An aspartate set among the prolines of a loop is the most distinctive residue of this site, where polar and nonpolar groups meet a binder side by side. The target is a zinc-finger domain-containing protein from a Hyphomicrobiales bacterium, and the binder is a helical minibinder of 73 residues.

Target sequence: MAHDAIPHFHNEVGARSIAIPAKKLMCIGAKPPLDHPHVFLDMGGDDEIVCPYCSTLYRFHSDLHGQESDPPGCAWAPDPEDAMA

Starting binder: MPSLEELYREEQRPMTKEESEEVERRFRRYFEEIIGRRLSDEEFMELHREFHRLVREYGEEAFELFREILRRR

All structures and binding effects here are computed, not measured, however plausible they seem.

The binder's first and third helices converge on that aspartate, Asp35. Its second helix faces the target's strand residues Met26 and Phe40, and the loop between its first two helices runs beside the target's N-terminal segment. Each step mutates the binder and is compared with the baseline, the best design so far.

The first step is p.His52Leu, in the third helix. His52 hydrogen-bonds to the backbone of the target's Asp35 and rests against Asp35, His36 and Pro37. The predicted verdict is strongly destabilizing for binding. No reliable placement emerges for the variant. Leucine offers bulk but cannot hydrogen-bond, which suggests that this part of the target loop needs a polar partner.

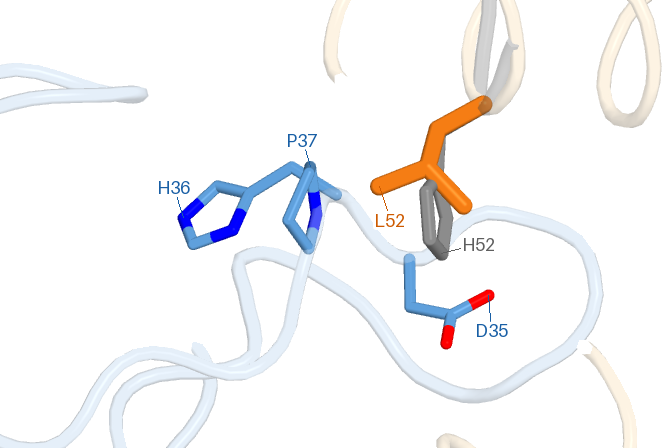
The p.His52Leu variant laid onto the earlier pose, with the old side chain gray, the new one orange and target Asp35, His36 and Pro37 blue. Throughout, dashed lines are the polar contacts of just the one model drawn; the text counts only contacts that most of the models share.

One turn away, p.Arg49Ile replaces an arginine that lies against target Tyr53 and hydrogen-bonds to the backbone of Pro52. The binder with this mutation is predicted to underperform the baseline by far. Its position on the target becomes uncertain. Isoleucine, short and branched close to the backbone, probably lacks the reach and flexibility needed here.

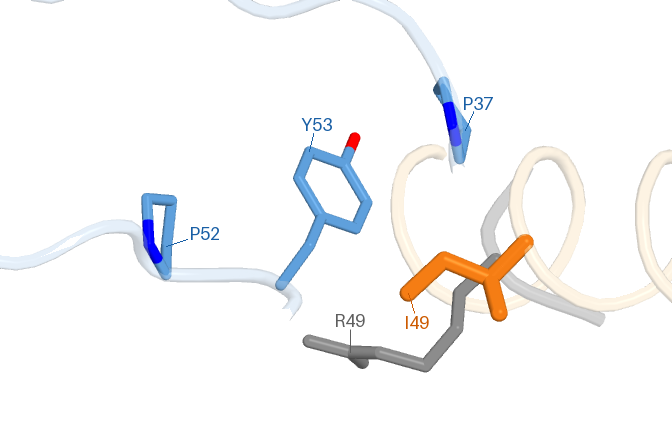
The p.Arg49Ile mutation with target Pro37, Pro52 and Tyr53.

In the binder's loop, p.Thr16Asn changes a residue that sits against target His3 and Asp4. The model marks this as probably a better binder, and it becomes the baseline. Asn16 only grazes the target from His3 to Ile6, while binder Arg49 gains a hydrogen bond to the backbone of Tyr53. The benefit may be indirect, perhaps through a loop conformation that seats the binder better.

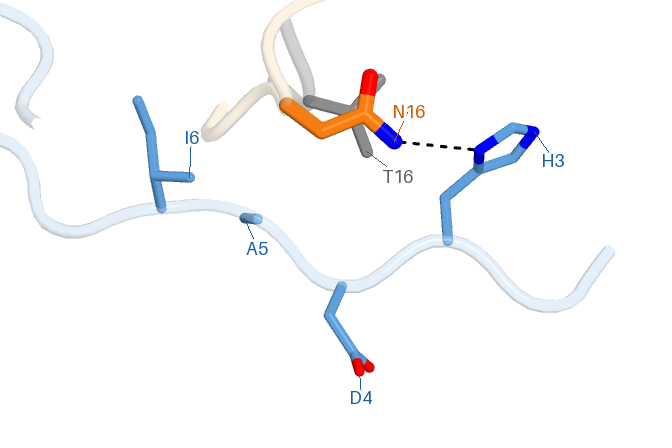
The p.Thr16Asn mutation with target His3, Asp4, Ala5 and Ile6.

The next mutation, p.His48Tyr, alters a third-helix residue that leans on target Pro37. The binder is now expected to bind the target much less readily. The model cannot place it with confidence. Aromatic rings often stack well on proline, but tyrosine may be too long for this space.

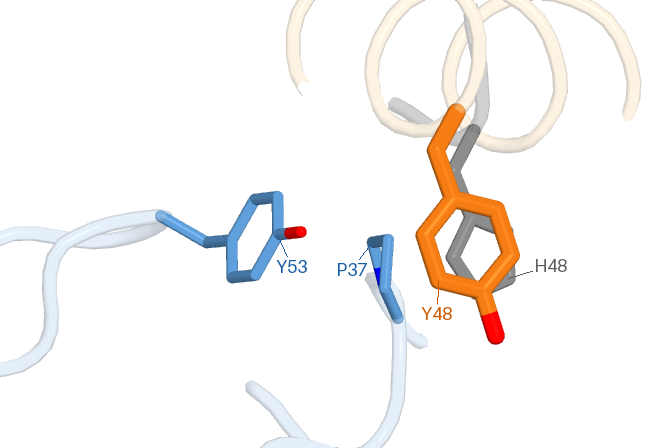
The p.His48Tyr mutation with target Pro37 and Tyr53.

With p.Met15Gln, the change falls on a loop residue whose backbone hydrogen-bonds to target His8 and to the backbone of Ile6. Of the baseline and this variant, the better predicted binder is the baseline, by a wide margin. The variant has no dependable bound arrangement. Glutamine could make the same backbone bonds, so the contacts do not explain the loss.

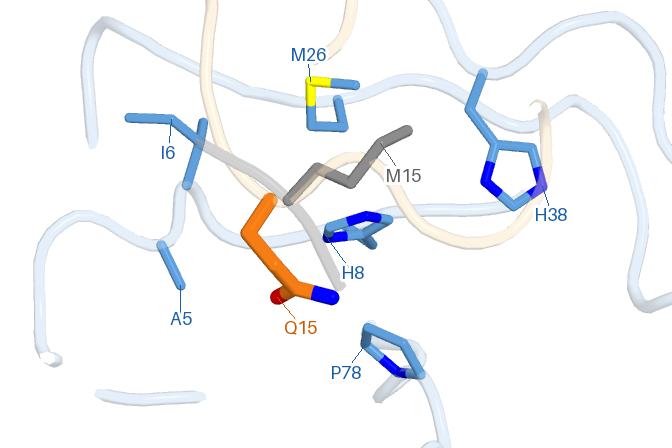
The p.Met15Gln mutation with target residues including Ala5, Ile6 and His8.

The mutation p.Arg56Glu reverses the charge of a residue that touches target Leu34 and hydrogen-bonds to the backbone of Asp35. It is computed to be strongly destabilizing for binding. Glu56 still touches Leu34 but loses the hydrogen bond, and binder Met15 loses its bond to His8. A carboxylate cannot donate to a backbone carbonyl and is probably repelled by the nearby aspartate.

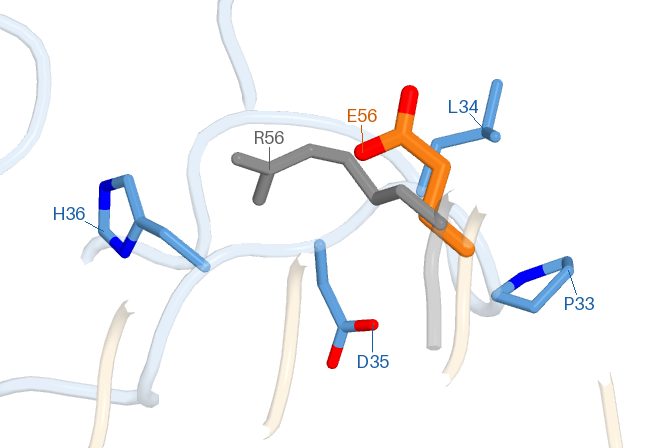
The p.Arg56Glu mutation with target Pro33, Leu34, Asp35 and His36.

Earlier in the same helix, p.Met45Ile replaces a side chain that covers target Pro52 and Tyr53. This binder falls far short of the baseline in the prediction. Ile45 keeps Tyr53 but no longer meets Pro52. Both side chains are hydrophobic, so the likely difference is shape: methionine can extend across both rings.

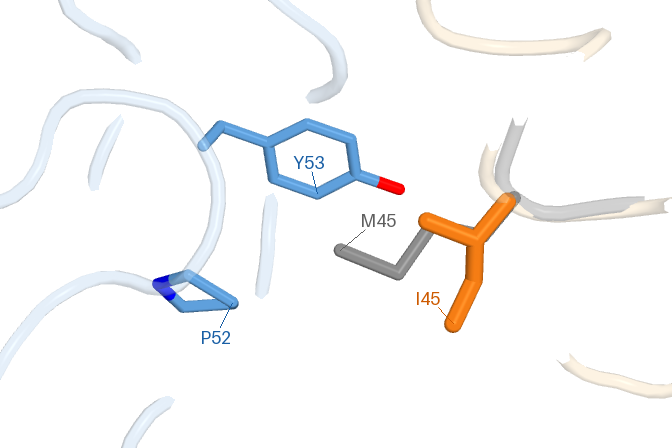
The p.Met45Ile mutation with target Pro52 and Tyr53.

In the second helix, p.Glu19Tyr changes a residue in contact with target His3. The result is probably a much worse binder. The modelled complex is too uncertain to yield contacts. A bulky ring may crowd the target's N-terminus, or the acid may have suited the histidine; the step cannot separate these ideas.

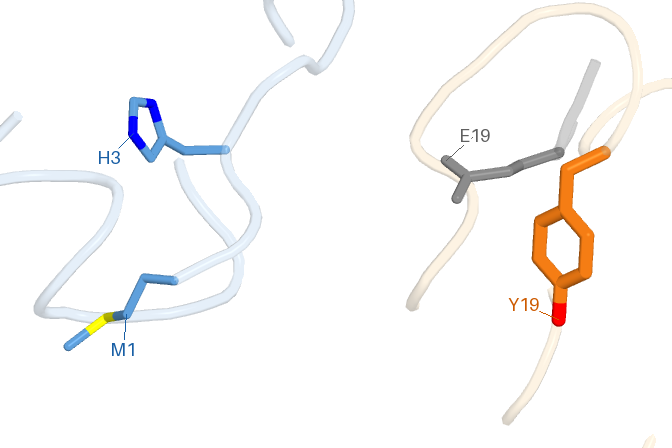
The p.Glu19Tyr mutation with target Met1 and His3.

Position 48 returns with p.His48Gln, again replacing the histidine that rests on target Pro37. The binder is predicted to engage the target far less readily. Once more, no trustworthy complex forms in the model. Glutamine is polar but has no ring, and tyrosine has a larger one, so a compact ring seems to be what suits this proline.

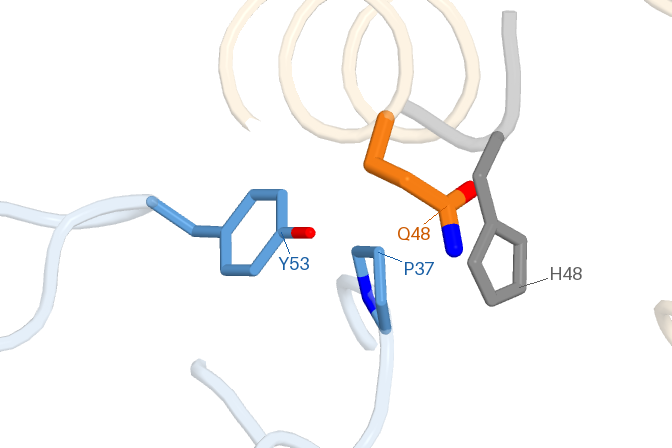
The p.His48Gln mutation with target Pro37 and Tyr53.

The mutation p.Ser20Phe enlarges a second-helix residue that touches target Met26. Of the two designs, the baseline is the better predicted binder. Phe20 spreads over Met26, Val39 and Phe40, while binder Met15 loses its bond to His8. Wider hydrophobic contact does not pay here, possibly because the ring shifts the neighbouring binder loop.

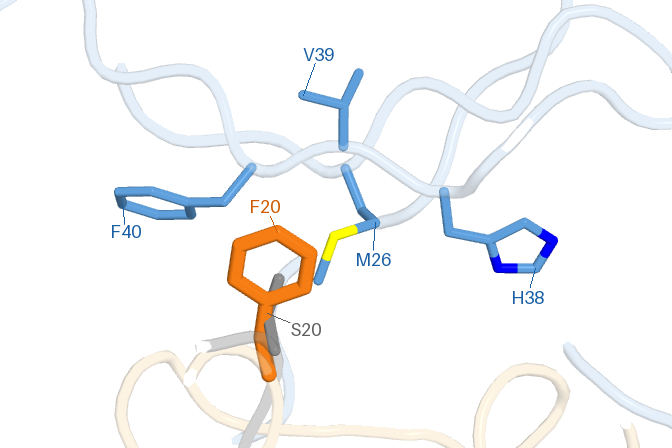
The p.Ser20Phe mutation with target Met26, His38, Val39 and Phe40.

The same serine, beside target Met26, is next replaced in p.Ser20Asn. The computed verdict is stabilizing for binding, and the variant becomes the baseline. Asn20 keeps Met26 and adds a hydrogen bond to the backbone of His38. Its amide appears just long enough to reach a polar group that serine misses.

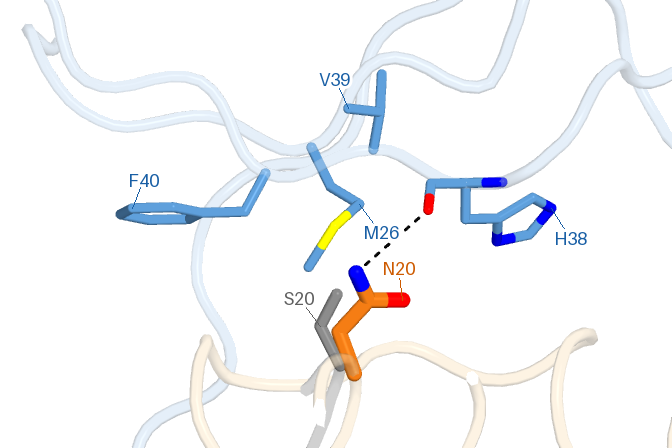
The p.Ser20Asn mutation with target Met26, His38, Val39 and Phe40.

In p.Arg49Met, the outgoing arginine lies on target Tyr53 and now bonds to the backbones of both Pro52 and Tyr53. The variant is predicted to roughly match the baseline, which stays. Met49 trades those bonds for packing against His36, Pro37 and Tyr53, and binder Arg56 loses its bond to Asp35. Taken with the isoleucine result, this suggests that a long, flexible chain matters more here than charge.

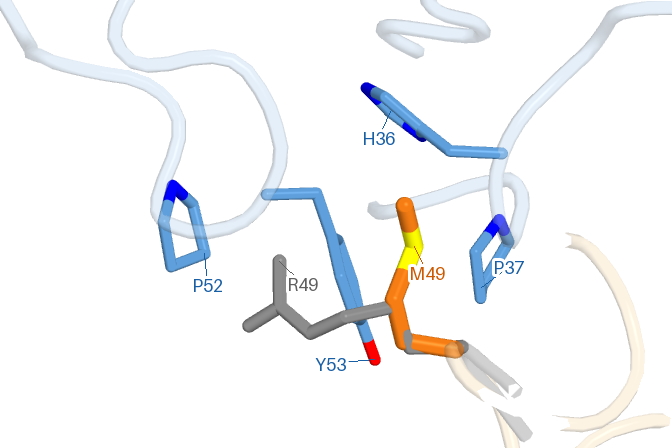
The p.Arg49Met mutation with target His36, Pro37, Pro52 and Tyr53.

In the first helix, p.Tyr8His replaces a tyrosine that hydrogen-bonds to target Asp35. The prediction points to a much worse binder. No convincing bound position is found. Histidine can also donate a hydrogen bond, but it probably stops short of where the tyrosine hydroxyl meets the aspartate.

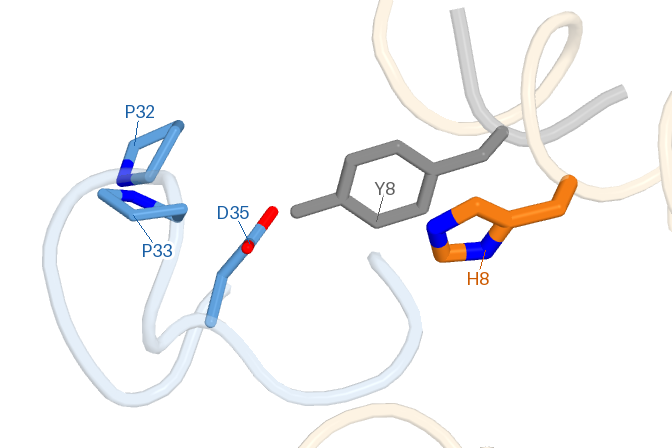
The p.Tyr8His mutation with target Pro32, Pro33 and Asp35.

The step p.Asn20Met exchanges the amide that touches target Met26 and bonds to the His38 backbone. The binder is now expected to bind less readily. Met20 lies against both Met26 and His38 but makes no hydrogen bond. Nonpolar contact apparently does not compensate for it.

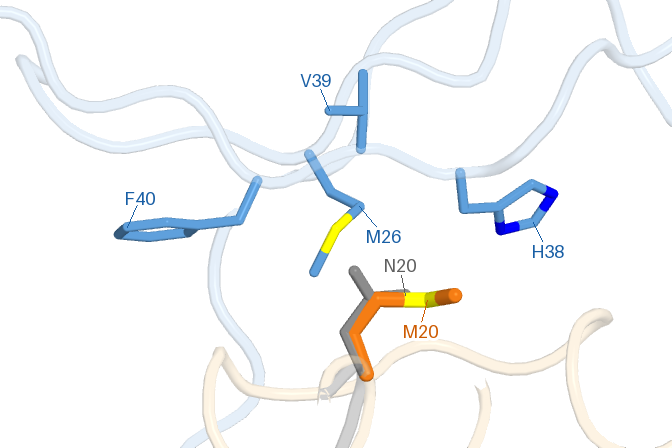
The p.Asn20Met mutation with target Met26, His38, Val39 and Phe40.

With p.Asn20Ala, the same link to target Met26 and the His38 backbone is mutated again. Between baseline and variant, the prediction heavily favors the baseline. Ala20 touches only Met26. It supplies neither asparagine's hydrogen bond nor methionine's contact with His38, which may explain the larger loss.

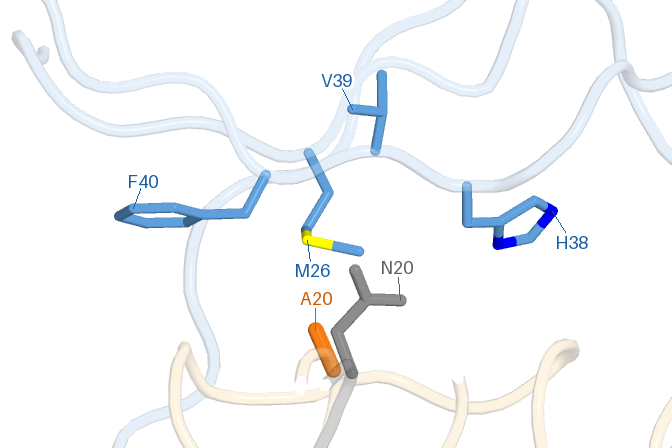
The p.Asn20Ala mutation with target Met26, His38, Val39 and Phe40.

Nearby, p.Lys17Phe replaces a lysine that lies along target Phe40. The change is modelled as strongly destabilizing for binding. Phe17 still meets Phe40, but other contacts rearrange. Binder Tyr8 settles against Asp35 and Arg13 against Asp82, while Pro14 leaves Pro78 and takes over the His8 bond from Met15. These shifts do not clearly explain the loss, though lysine's flexibility or charge may matter.

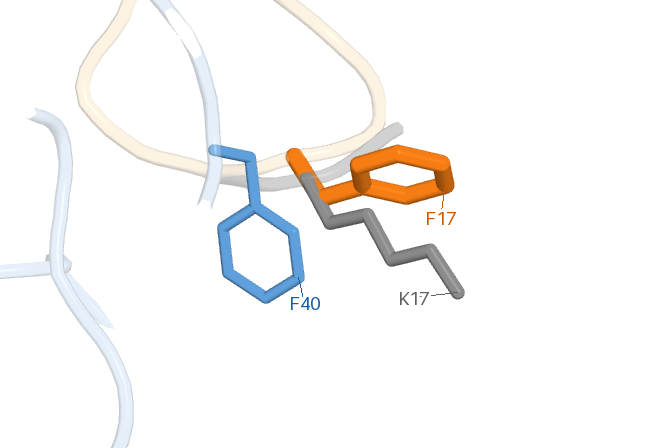
The p.Lys17Phe mutation with target Phe40.

In the binder's loop, p.Pro14Ala replaces a proline that rests on target Pro78. This binder is predicted to outbind the baseline and takes its place. The Ala14 backbone bonds to His8 in place of Met15, which now touches Ala5, and binder Tyr8 gains packing on Asp35. Removing the proline ring may let the loop settle more comfortably. The His8 exchange alone is an unlikely cause, since p.Lys17Phe also produces it.

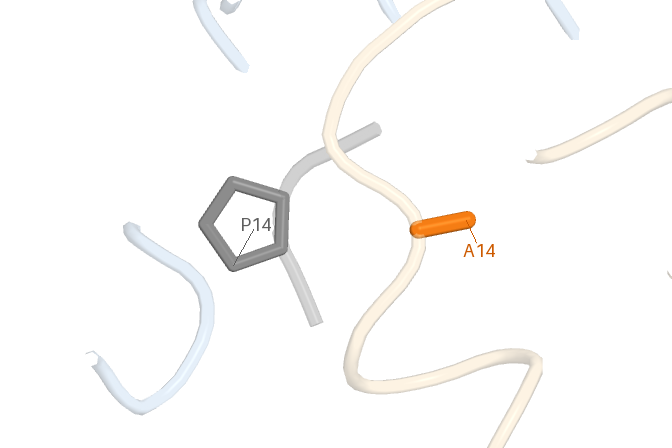
The p.Pro14Ala mutation, with the old binder laid onto the new pose and no target residue near enough to draw.

On this baseline, p.Met15Gln recurs, with Met15 now touching target Ala5 and pairing backbone to backbone with Ile6. It is probably a neutral change for binding, and methionine stays. Gln15 preserves both interactions. The same mutation was predicted to be very costly before positions 14 and 20 changed, so its effect seems to depend on its surroundings.

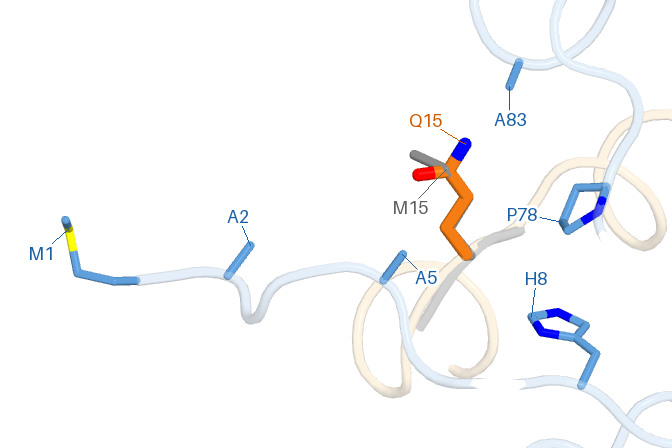
The p.Met15Gln mutation with target residues including Ala5, His8, Pro78 and Ala83.

In the third helix, p.Val55Ile lengthens a side chain that only brushes target Pro33. The binder is expected to bind about as before, and valine is kept. Ile55 makes fuller contact with Pro33, but this patch at the rim probably contributes little.

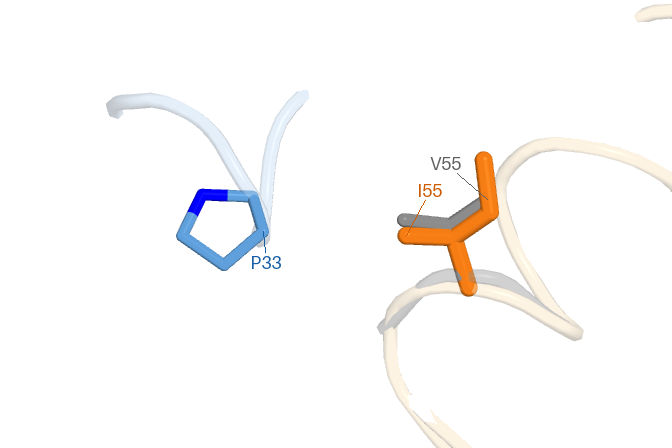
The p.Val55Ile mutation with target Pro33.

The best design overall is p.Pro14Ala+p.Thr16Asn+p.Ser20Asn. It is predicted to bind far better than the starting binder, with a confidently modelled interface.

Final binder: MPSLEELYREEQRAMNKEENEEVERRFRRYFEEIIGRRLSDEEFMELHREFHRLVREYGEEAFELFREILRRR

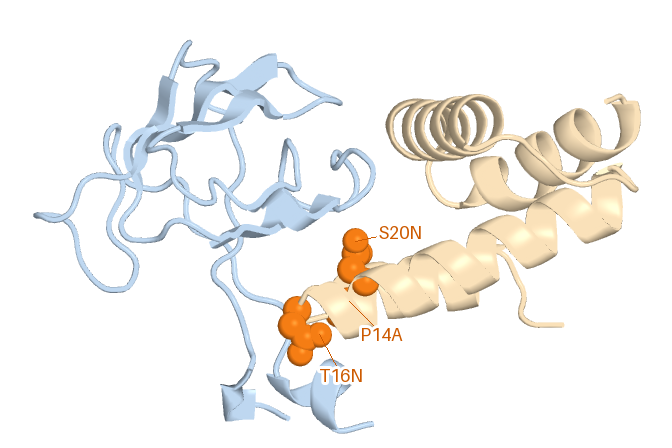
The final complex, with the target pale blue, the binder pale orange and the side chains that differ from the start as orange spheres.

The predictions favor a binder that surrounds target Asp35 with hydrogen-bond partners: Tyr8 for its side chain, His52 and Arg56 for its backbone. Binder Gln12 also bonds to Asp35, and Glu11 to His38, though neither is tested. Target Pro37 is best served by a compact histidine ring at binder position 48. The Pro52 and Tyr53 patch favors long, flexible chains, with methionine at binder position 45 and arginine or methionine at 49. Position 20 favors asparagine, which reaches the target's His38 backbone, and Lys17 is preferred to a ring against target Phe40. The binder's loop does best with Ala14 and Asn16, pairing through the backbone of residue 15 with target Ile6.

The changes the predictions disfavor are an acid at binder position 56, leucine at 52, a shorter donor at 8, isoleucine at 45 or 49, aromatic bulk at 17, 19 or 20, and tyrosine or glutamine at 48. In these models, well-placed hydrogen bonds and side chains of suitable reach count for more than added hydrophobic surface.